# Designing a nanobody against an Enterococcus HTH domain-containing protein

Target, an Enterococcus helix-turn-helix (HTH) domain-containing protein: MNQRQQSLIYQLSENNNYITTKKLAEHFHVSERTIHSDLNTIETWLRDKHLPLMFERKKGTGILLNGLPHEREQLKRALNEETQTEMDKKQLRQLLIFHLLVAKDGFSLEELSEKLYVGKRTIRKELTELQSFFEYHHLQLVSKTKLGTFLKGDEQEKKTVAC

Starting nanobody: QVQLVETGGGLVQTGGSLRLSCKASGRLFIIFAIGWFRQAPGKERDFVAKIDWVGGRTTYADSVKGRFTISRDNASNMVYLLMNNLKPEDTAVYYCAAAKSFNYDPGNPGDYNYWGQGTQVTVSS

Structure prediction before any mutation:
């Protein structure tokens, strides 16, 4: 699915009322034909992911995504996995650097995983690779069980890597 | 569920330029639009510009049209605000914000669900 289709299914999953394809087309600034095509692609994706959510179409009123609360949560997890597998290594490194610079008290791998929606193993691998980058800038990446992971070093050097 | 981090603020002379950056992280599929707001001391938080996350449609406050440009880099999940011909009245803390619902008013801060910490822009005479 493309980014518009991911946004479309998310918006429909949060909307508990029928909505017309005309209004959807207005929100996304595309034709109604494009919305119809997107809905078909989304239905295929739902079946491929074994998600039991289905569109209900009510003549004159619009469409509604039918699903139980736990099915809607399964949808959001599937969307998160879809988008996470598309994140490249450069983007993840940039996000890790920014979050480490903003944090006052450090982060555990669990906190970083939750904030970034990325697995702890992947976070650990990228932090290990970032050690040489921080060392080049005279910063030390320190991990302690109760304090988590944080940057140690001169505040001027931290400002340098922020740019 | 979404985090926003601003960078690029600073001190600049009247007529100068700055580029602000907003890096988004987390569940990016929930973002419908990114907006920039600014707040001068003792003032309310004012709309500056917005960009749709999908399709890249932009809207600007009248006070910045022709001087500011909002853009998005899909590959890096960055939103930029290029500010040219800066004036002393542009002095403020600048915030990026994300709206998750397509039923939002671009100019209403209350319709934005996630906020950055802000970055100071100071324009000297």
């Amino acid at each position: 699915m493309n980014q518009r289709q991911q946004s479309l299914i998310y918006q429909l999953s949060e909307n508990n009322n029928y909505i017309t394809t005309k209004k959807l087309a207005e929100h996304f600034h595309v034709s109604e034909r494009t919305i119809h095509s997107d809905l078909n692609t989304i239905e295929t994706w739902l079946r491929d992911k074994h998600l039991p959510l289905m569109f209900e179409r009510k003549k004159g009123t619009g469409i509604l995504l039918n699903g139980l609360p736990h099915e809607r949560e399964q949808l959001k997890r599937a969307l998160n996995e879809e988008t996470q597998t598309e994140m490249d290594k450069k983007q993840l490194r940039q996000l890790l650097i920014f979050h480490l610079l903003v944090a006052k008290d450090g982060f555990s791998l669990e906190e970083l995983s939750e904030k970034l929606y990325v697995g702890k193993r992947t976070i650990r691998k990228e932090l290990t690779e970032l050690q040489s980058f921080f060392e080049y800038h005279h910063l030390q990446l320190v991990s302690k069980t109760k304090l988590g992971t944080f940057l140690k070093g001169d505040e001027q050097e931290k400002k340098t890597v922020a740019c | 569920q979404v985090q926003l981090v601003e960078t690029g603020g600073g001190l600049v002379q009247t007529g100068g330029s700055l580029r602000l950056s907003c890096k988004a992280s987390g569940r990016l599929f929930i973002i419908f639009a990114i907006g920039w707001f600014r707040q001068a001391p003792g003032k309310e938080r004012d709309f500056v510009a917005k960009i749709d996350w999908v399709g890249g449609r932009t809207t600007y406050a009248d006070s910045v049209k022709g001087r500011f440009t909002i853009s998005r880099d899909n590959a890096s999940n960055m939103v930029y605000l290029l500010m040219n011909n800066l004036k002393p009245e542009d002095t403020a803390v600048y915030y990026c914000a994300a709206a998750k619902s397509f039923n939002y008013d671009p100019g209403n801060p209350g319709d934005y669900n996630y906020w950055g910490q802000g970055t100071q822009v100071t324009v000297s005479s």

The starting nanobody's CDR1 and CDR3 loops met a largely helical target surface around Tyr10, Gln11, His27, Phe28 and Leu79. CDR2 reached target Gln3, Arg4 and His29, and the framework added further contacts. Numbering is sequential along each chain and follows no antibody scheme.

All structures and binding outcomes here were predicted, not measured. Each mutant was made from the best nanobody so far, called the reference, and compared with it.

## Phe29Ile/Phe32Leu

In CDR1, Phe29 lay against target Tyr10, Lys76, Leu79, Asn80 and Thr83, and Phe32 against target Phe28. The prediction flagged a possible large affinity loss. No reliable binding orientation emerged, perhaps because smaller aliphatic side chains could not replace one or both rings.

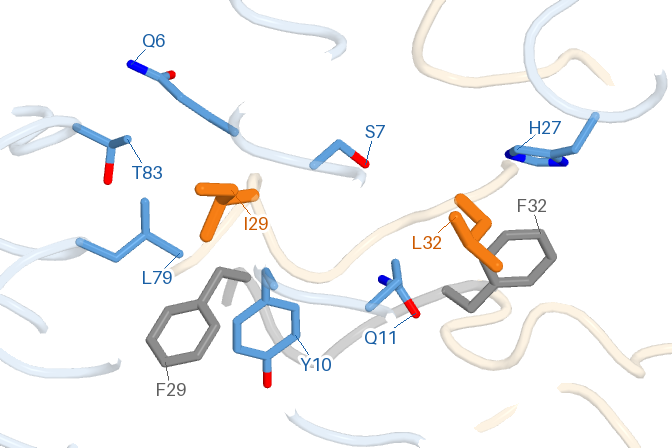
Phe29Ile/Phe32Leu, with old side chains in gray, new ones in orange, and target residues including Tyr10, His27 and Leu79 in blue. In every panel, a dashed line is a polar contact in that particular model; some don't hold up in repeat predictions, and the text doesn't count them.

## Ile30Tyr/Phe32Trp

CDR1's Ile30 rested on target Tyr10, and Phe32 on target Phe28. Introducing these mutations left predicted affinity about the same, so the reference stayed. The nanobody shifted, with Tyr30 keeping its partner and Trp32 adding target Gln11 and His27. Both positions apparently accommodated larger rings.

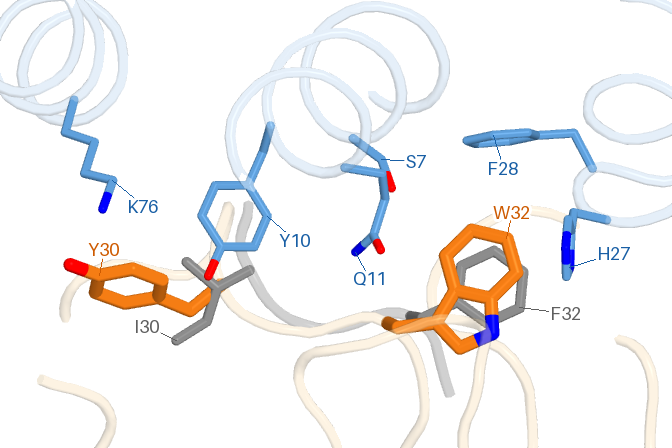
Ile30Tyr/Phe32Trp beside target Tyr10, Gln11, His27 and Phe28.

## Lys100Glu/Phe102Thr

Both original CDR3 residues made backbone hydrogen bonds to target Gln11. Phe102 made another to target His27 and nestled among Gln11, Ile19, Leu24, His27 and Phe28. The pair was predicted to be strongly unfavorable for binding. The complex became uncertain; threonine may have underfilled this largely hydrophobic pocket, though the charge reversal could also have mattered.

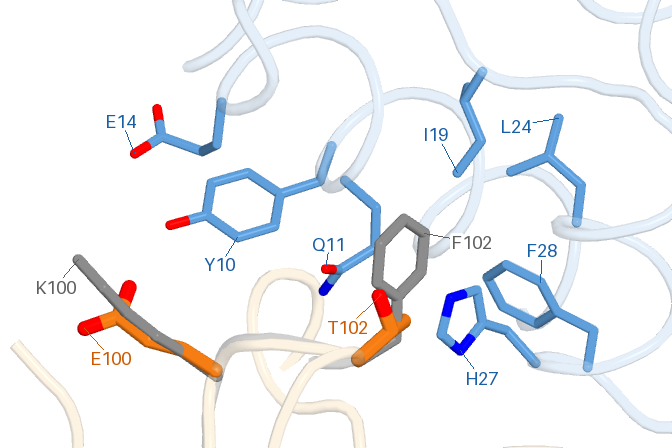
Lys100Glu/Phe102Thr overlaid on the reference pose, with target Gln11, Glu14, Leu24 and Phe28.

## Arg27Lys/Phe102Trp

CDR1's Arg27 touched target Tyr117, while Phe102 filled the pocket. The computed result suggested little change in affinity, and neither mutation was kept. Lys27 met target Asn80, and Trp102 retained the pocket contacts and added target Asn15. Losses may have offset this: the hydrogen bonds to target His27 and His29 disappeared, as did Phe29's contact with target Lys76.

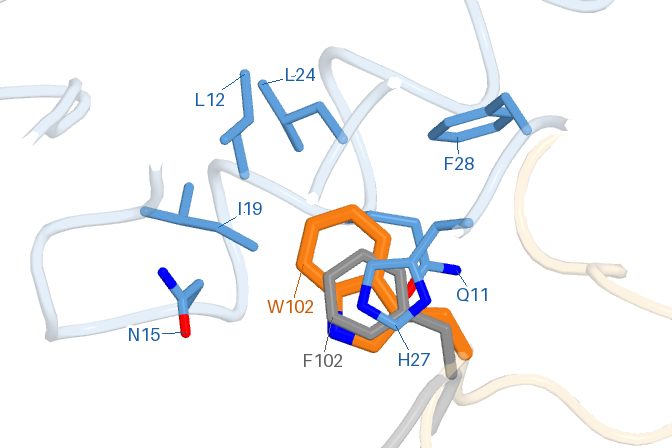
Phe102Trp among target Gln11, Asn15, Ile19, Leu24 and Phe28.

## Gly26Lys/Phe102Asn

CDR1's Gly26 grazed target Leu116, and Phe102 occupied the pocket. Introducing these mutations sharply lowered predicted affinity. The nanobody could not be placed reliably. Polar asparagine probably suited the hydrophobic lining poorly, although its effect was not isolated.

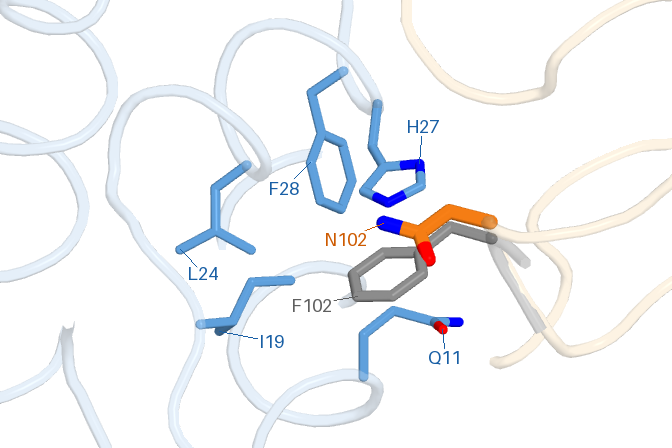
Phe102Asn overlaid on the reference pose, with target Ile19, Leu24 and Phe28.

## Arg57Leu/Ser101Glu

CDR2's Arg57 leaned on target His29 and hydrogen-bonded to it; CDR3's Ser101 brushed target Gln11. This pair was modelled as highly unfavorable for binding. No dependable structure resulted. Leucine's side chain cannot hydrogen-bond, and the new glutamate may have been repelled by nearby target Glu14.

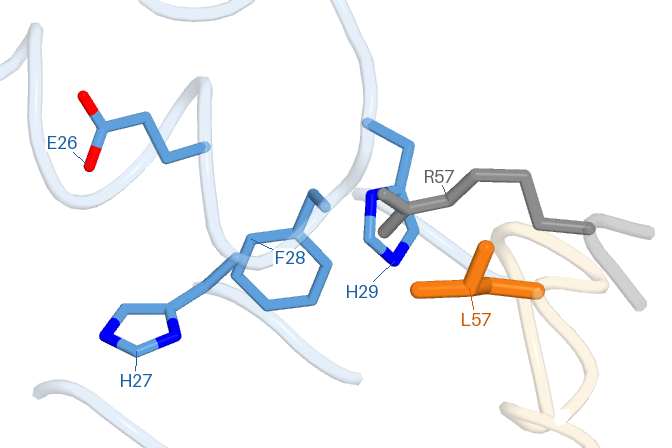
Arg57Leu beside target Glu26, His27, Phe28 and His29.

## Ile31Tyr/Arg57Lys

CDR1's Ile31 made slight contact with target Ser7, while Arg57 engaged target His29. Modelling flagged a possible steep drop in affinity. The binding orientation was unresolved, and the contacts did not explain so large an effect.

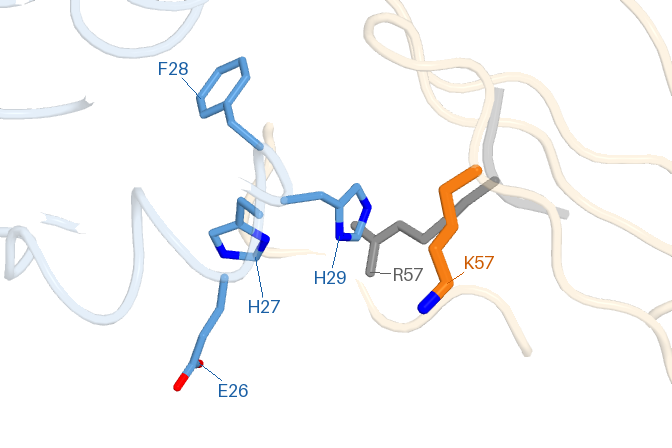
Arg57Lys near target Glu26 and His29.

## Phe29Leu/Trp53Tyr

Phe29 bridged target Tyr10 and the helix carrying Leu79; CDR2's Trp53 skimmed target Gln3. Introducing the pair lowered predicted affinity. Tyr53 remained peripheral, while Leu29 gained target Gln6 but lost Lys76 and Asn80, suggesting that leucine covered less of that helix than a ring did.

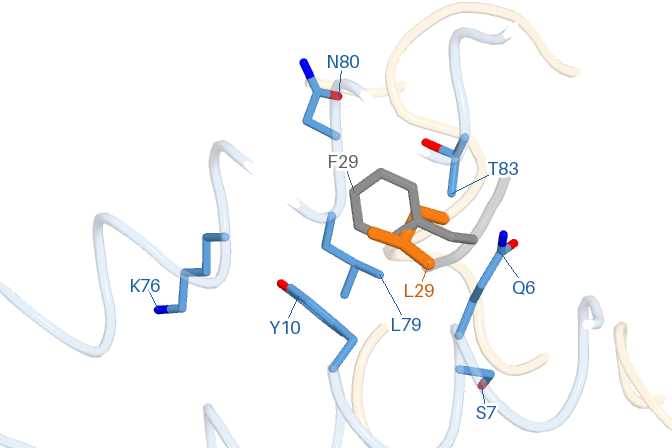
Phe29Leu among target Gln6, Tyr10, Lys76, Leu79 and Asn80.

## Lys100Ser/Phe102Gly

Both original residues held target Gln11 through backbone hydrogen bonds, with Phe102 also filling the pocket. These mutations were predicted to be very unfavorable for binding. No trustworthy arrangement was found. Glycine probably left the pocket empty and may have loosened CDR3.

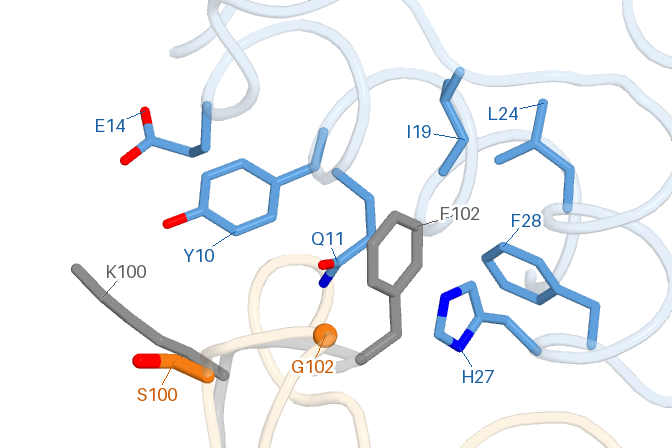
Lys100Ser/Phe102Gly overlaid on the reference pose, with target Gln11, Ile19, Leu24 and Phe28.

## Lys100Leu/Ser101Asp

Lys100 made its backbone bond to target Gln11, which Ser101 only brushed. The calculation flagged a possible major affinity loss. New contacts could not be assigned. A second loss with an acid at position 101 fitted repulsion from target Glu14, but each acid came with another mutation.

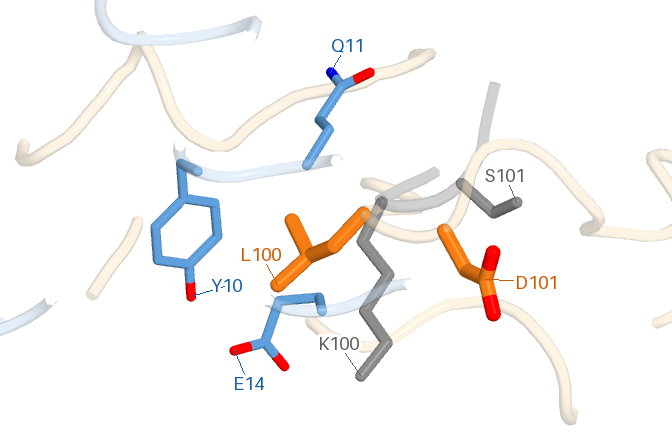
Lys100Leu/Ser101Asp beside target Tyr10, Gln11 and Glu14.

## Phe29Leu/Val54Leu

Phe29 sat between target Tyr10 and the Leu79 helix, and CDR2's Val54 against target Gln3 and Arg4. Introducing two leucines reduced computed affinity. The nanobody shifted, Leu54 lost target Arg4, and Leu29 touched only target Gln6, Leu79 and Thr83. This again suggested a preference for a ring at position 29.

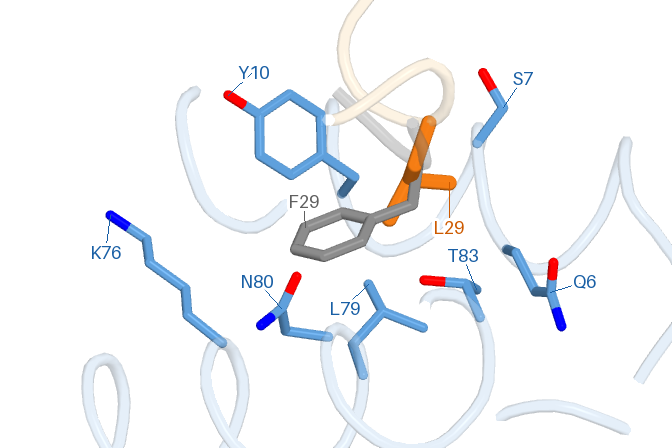
Phe29Leu with target Gln6, Tyr10, Leu79 and Thr83.

## Phe29Tyr/Gly55Ser

Phe29 touched target Asn80 and its neighbors without hydrogen bonding, and CDR2's Gly55 had no consistent partner. The pair was predicted to be favorable for binding and became the reference. Tyr29 kept most of the packing and hydrogen-bonded to target Asn80. Ser55 grazed target Phe28 and His29, and Phe32 gained target His27. The tyrosine hydroxyl plausibly added a polar anchor, though serine may have contributed.

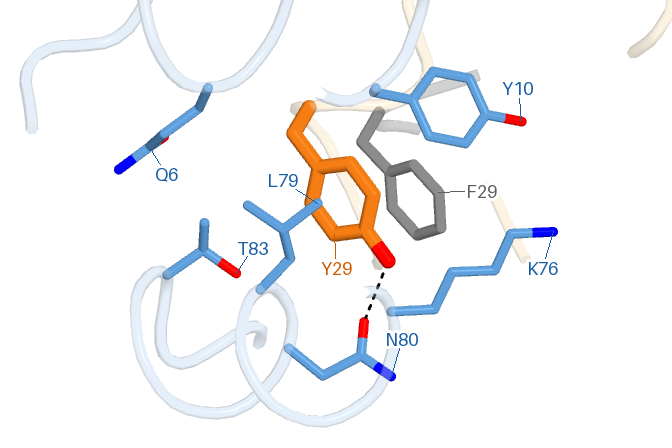
Phe29Tyr among target Tyr10, Leu79, Asn80 and Thr83.

## Lys100Thr/Asn103Tyr

In this reference, Lys100 retained its backbone bond to target Gln11, and CDR3's Asn103 scarcely reached target His27. The prediction flagged a possible affinity gain, and both mutations were carried forward. Thr100 preserved the backbone bond, which needed no lysine side chain. Tyr103 lay against target His27, so added ring packing was a likely contributor.

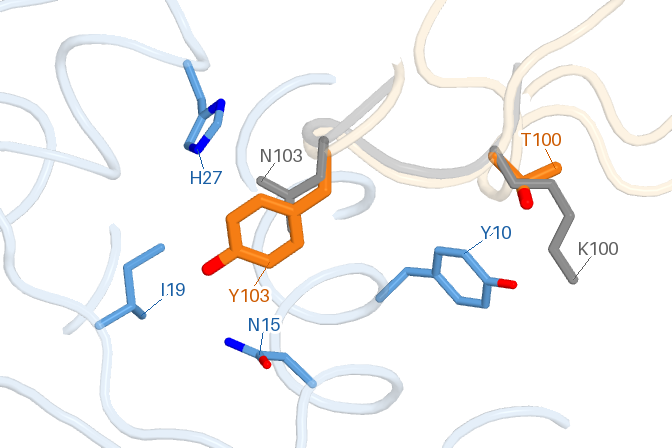
Lys100Thr/Asn103Tyr near target Tyr10, Asn15, Ile19 and His27.

## Arg27Val/Arg57Asn

Arg27 now rested on target Asn80, and Arg57 hydrogen-bonded to the backbone of target Glu26. Introducing the pair raised predicted affinity, making this mutant the reference. Val27 only skimmed target Asn80, while Asn57 and Ser55 both settled against target His29. A compact polar residue may have let CDR2 fit more closely.

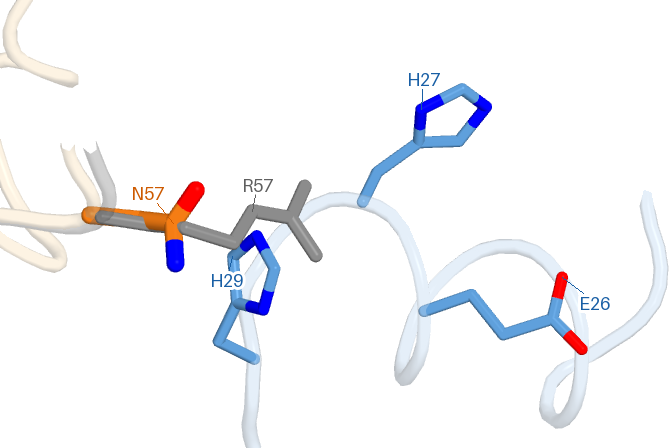
Arg57Asn beside target Glu26, His27 and His29.

## Ile30Phe/Phe32Lys

Ile30 contacted target Tyr10, and Phe32 target His27 and Phe28. These mutations were computed to be strongly unfavorable for binding and were dropped. The complex could not be modelled reliably. Because position 30 had tolerated tyrosine, the likelier cause was a charge replacing the ring at 32.

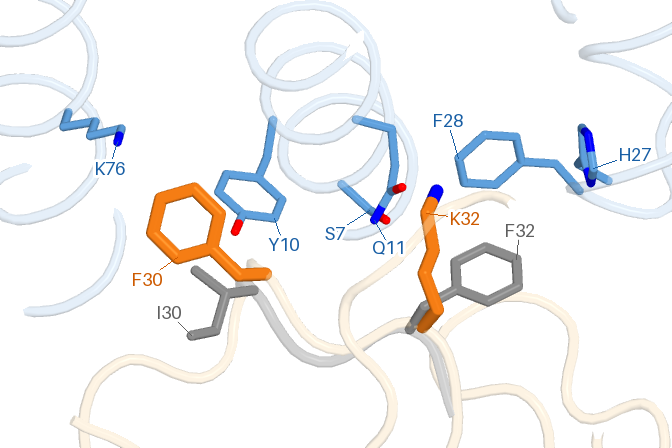
Ile30Phe/Phe32Lys overlaid on the reference pose, with target Tyr10, His27 and Phe28.

## Asn57Asp/Phe102Ser

Asn57 lay against target His29, and Phe102 filled the pocket. Modelling flagged a possible affinity loss, so the reference stood. Asp57 kept its partner, Phe32 gained target Gln11, and Ser102 hydrogen-bonded to target Gln11 and His27 but lost Ile19, Leu24 and Phe28. Polar bonds apparently did not repay the lost hydrophobic burial.

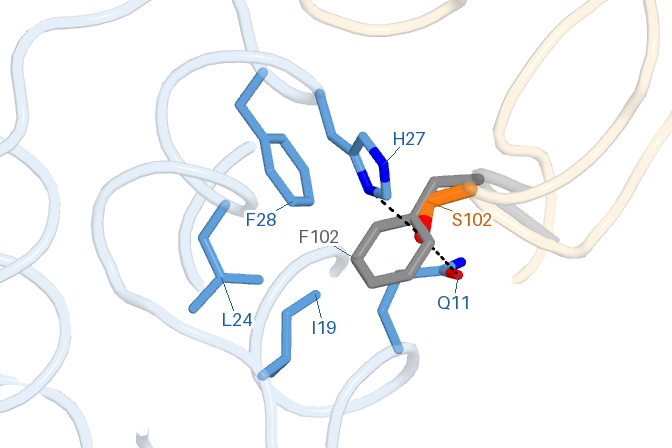
Phe102Ser with target Gln11, Ile19, Leu24, His27 and Phe28.

## The resulting design and the target's preferences

The best design carried Arg27Val/Phe29Tyr/Gly55Ser/Arg57Asn/Lys100Thr/Asn103Tyr. Its interface was modelled with confidence, and its predicted binding was far better than that of the start.

Final sequence: QVQLVETGGGLVQTGGSLRLSCKASGVLYIIFAIGWFRQAPGKERDFVAKIDWVSGNTTYADSVKGRFTISRDNASNMVYLLMNNLKPEDTAVYYCAAATSFYYDPGNPGDYNYWGQGTQVTVSS

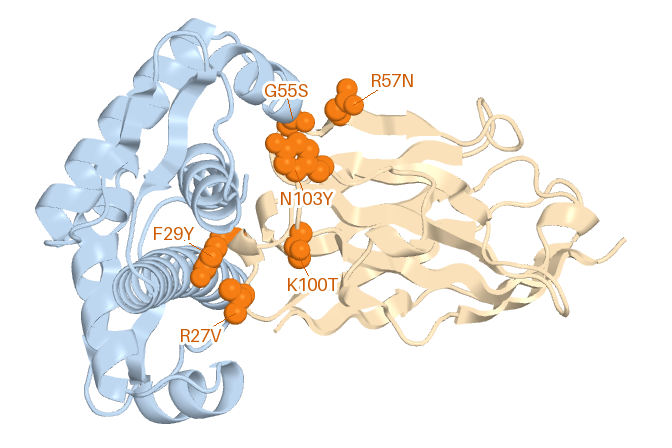
The final complex, with the target in pale blue, the nanobody in pale orange and the mutated side chains as orange spheres.

The predictions favored three aromatic anchors on the binder. Position 102 suited phenylalanine or tryptophan in the pocket lined by target Ile19, Leu24 and Phe28. Position 32 suited the same rings against target His27 and Phe28. Position 29 did best with tyrosine, which in the final model lay against target Tyr10, Leu79 and Thr83 and hydrogen-bonded to Asn80 and the Lys76 backbone.

Around these anchors, the favored design had small polar residues at 55 and 57 beside target His29, backbone hydrogen bonds from 100 and 102 to target Gln11, and tyrosine at 103 against target His27. Since mutations came in pairs, each preference remained an inference. The predictions argued against acids at 101 and, most consistently, against replacing any of the three anchor rings with a nonaromatic side chain.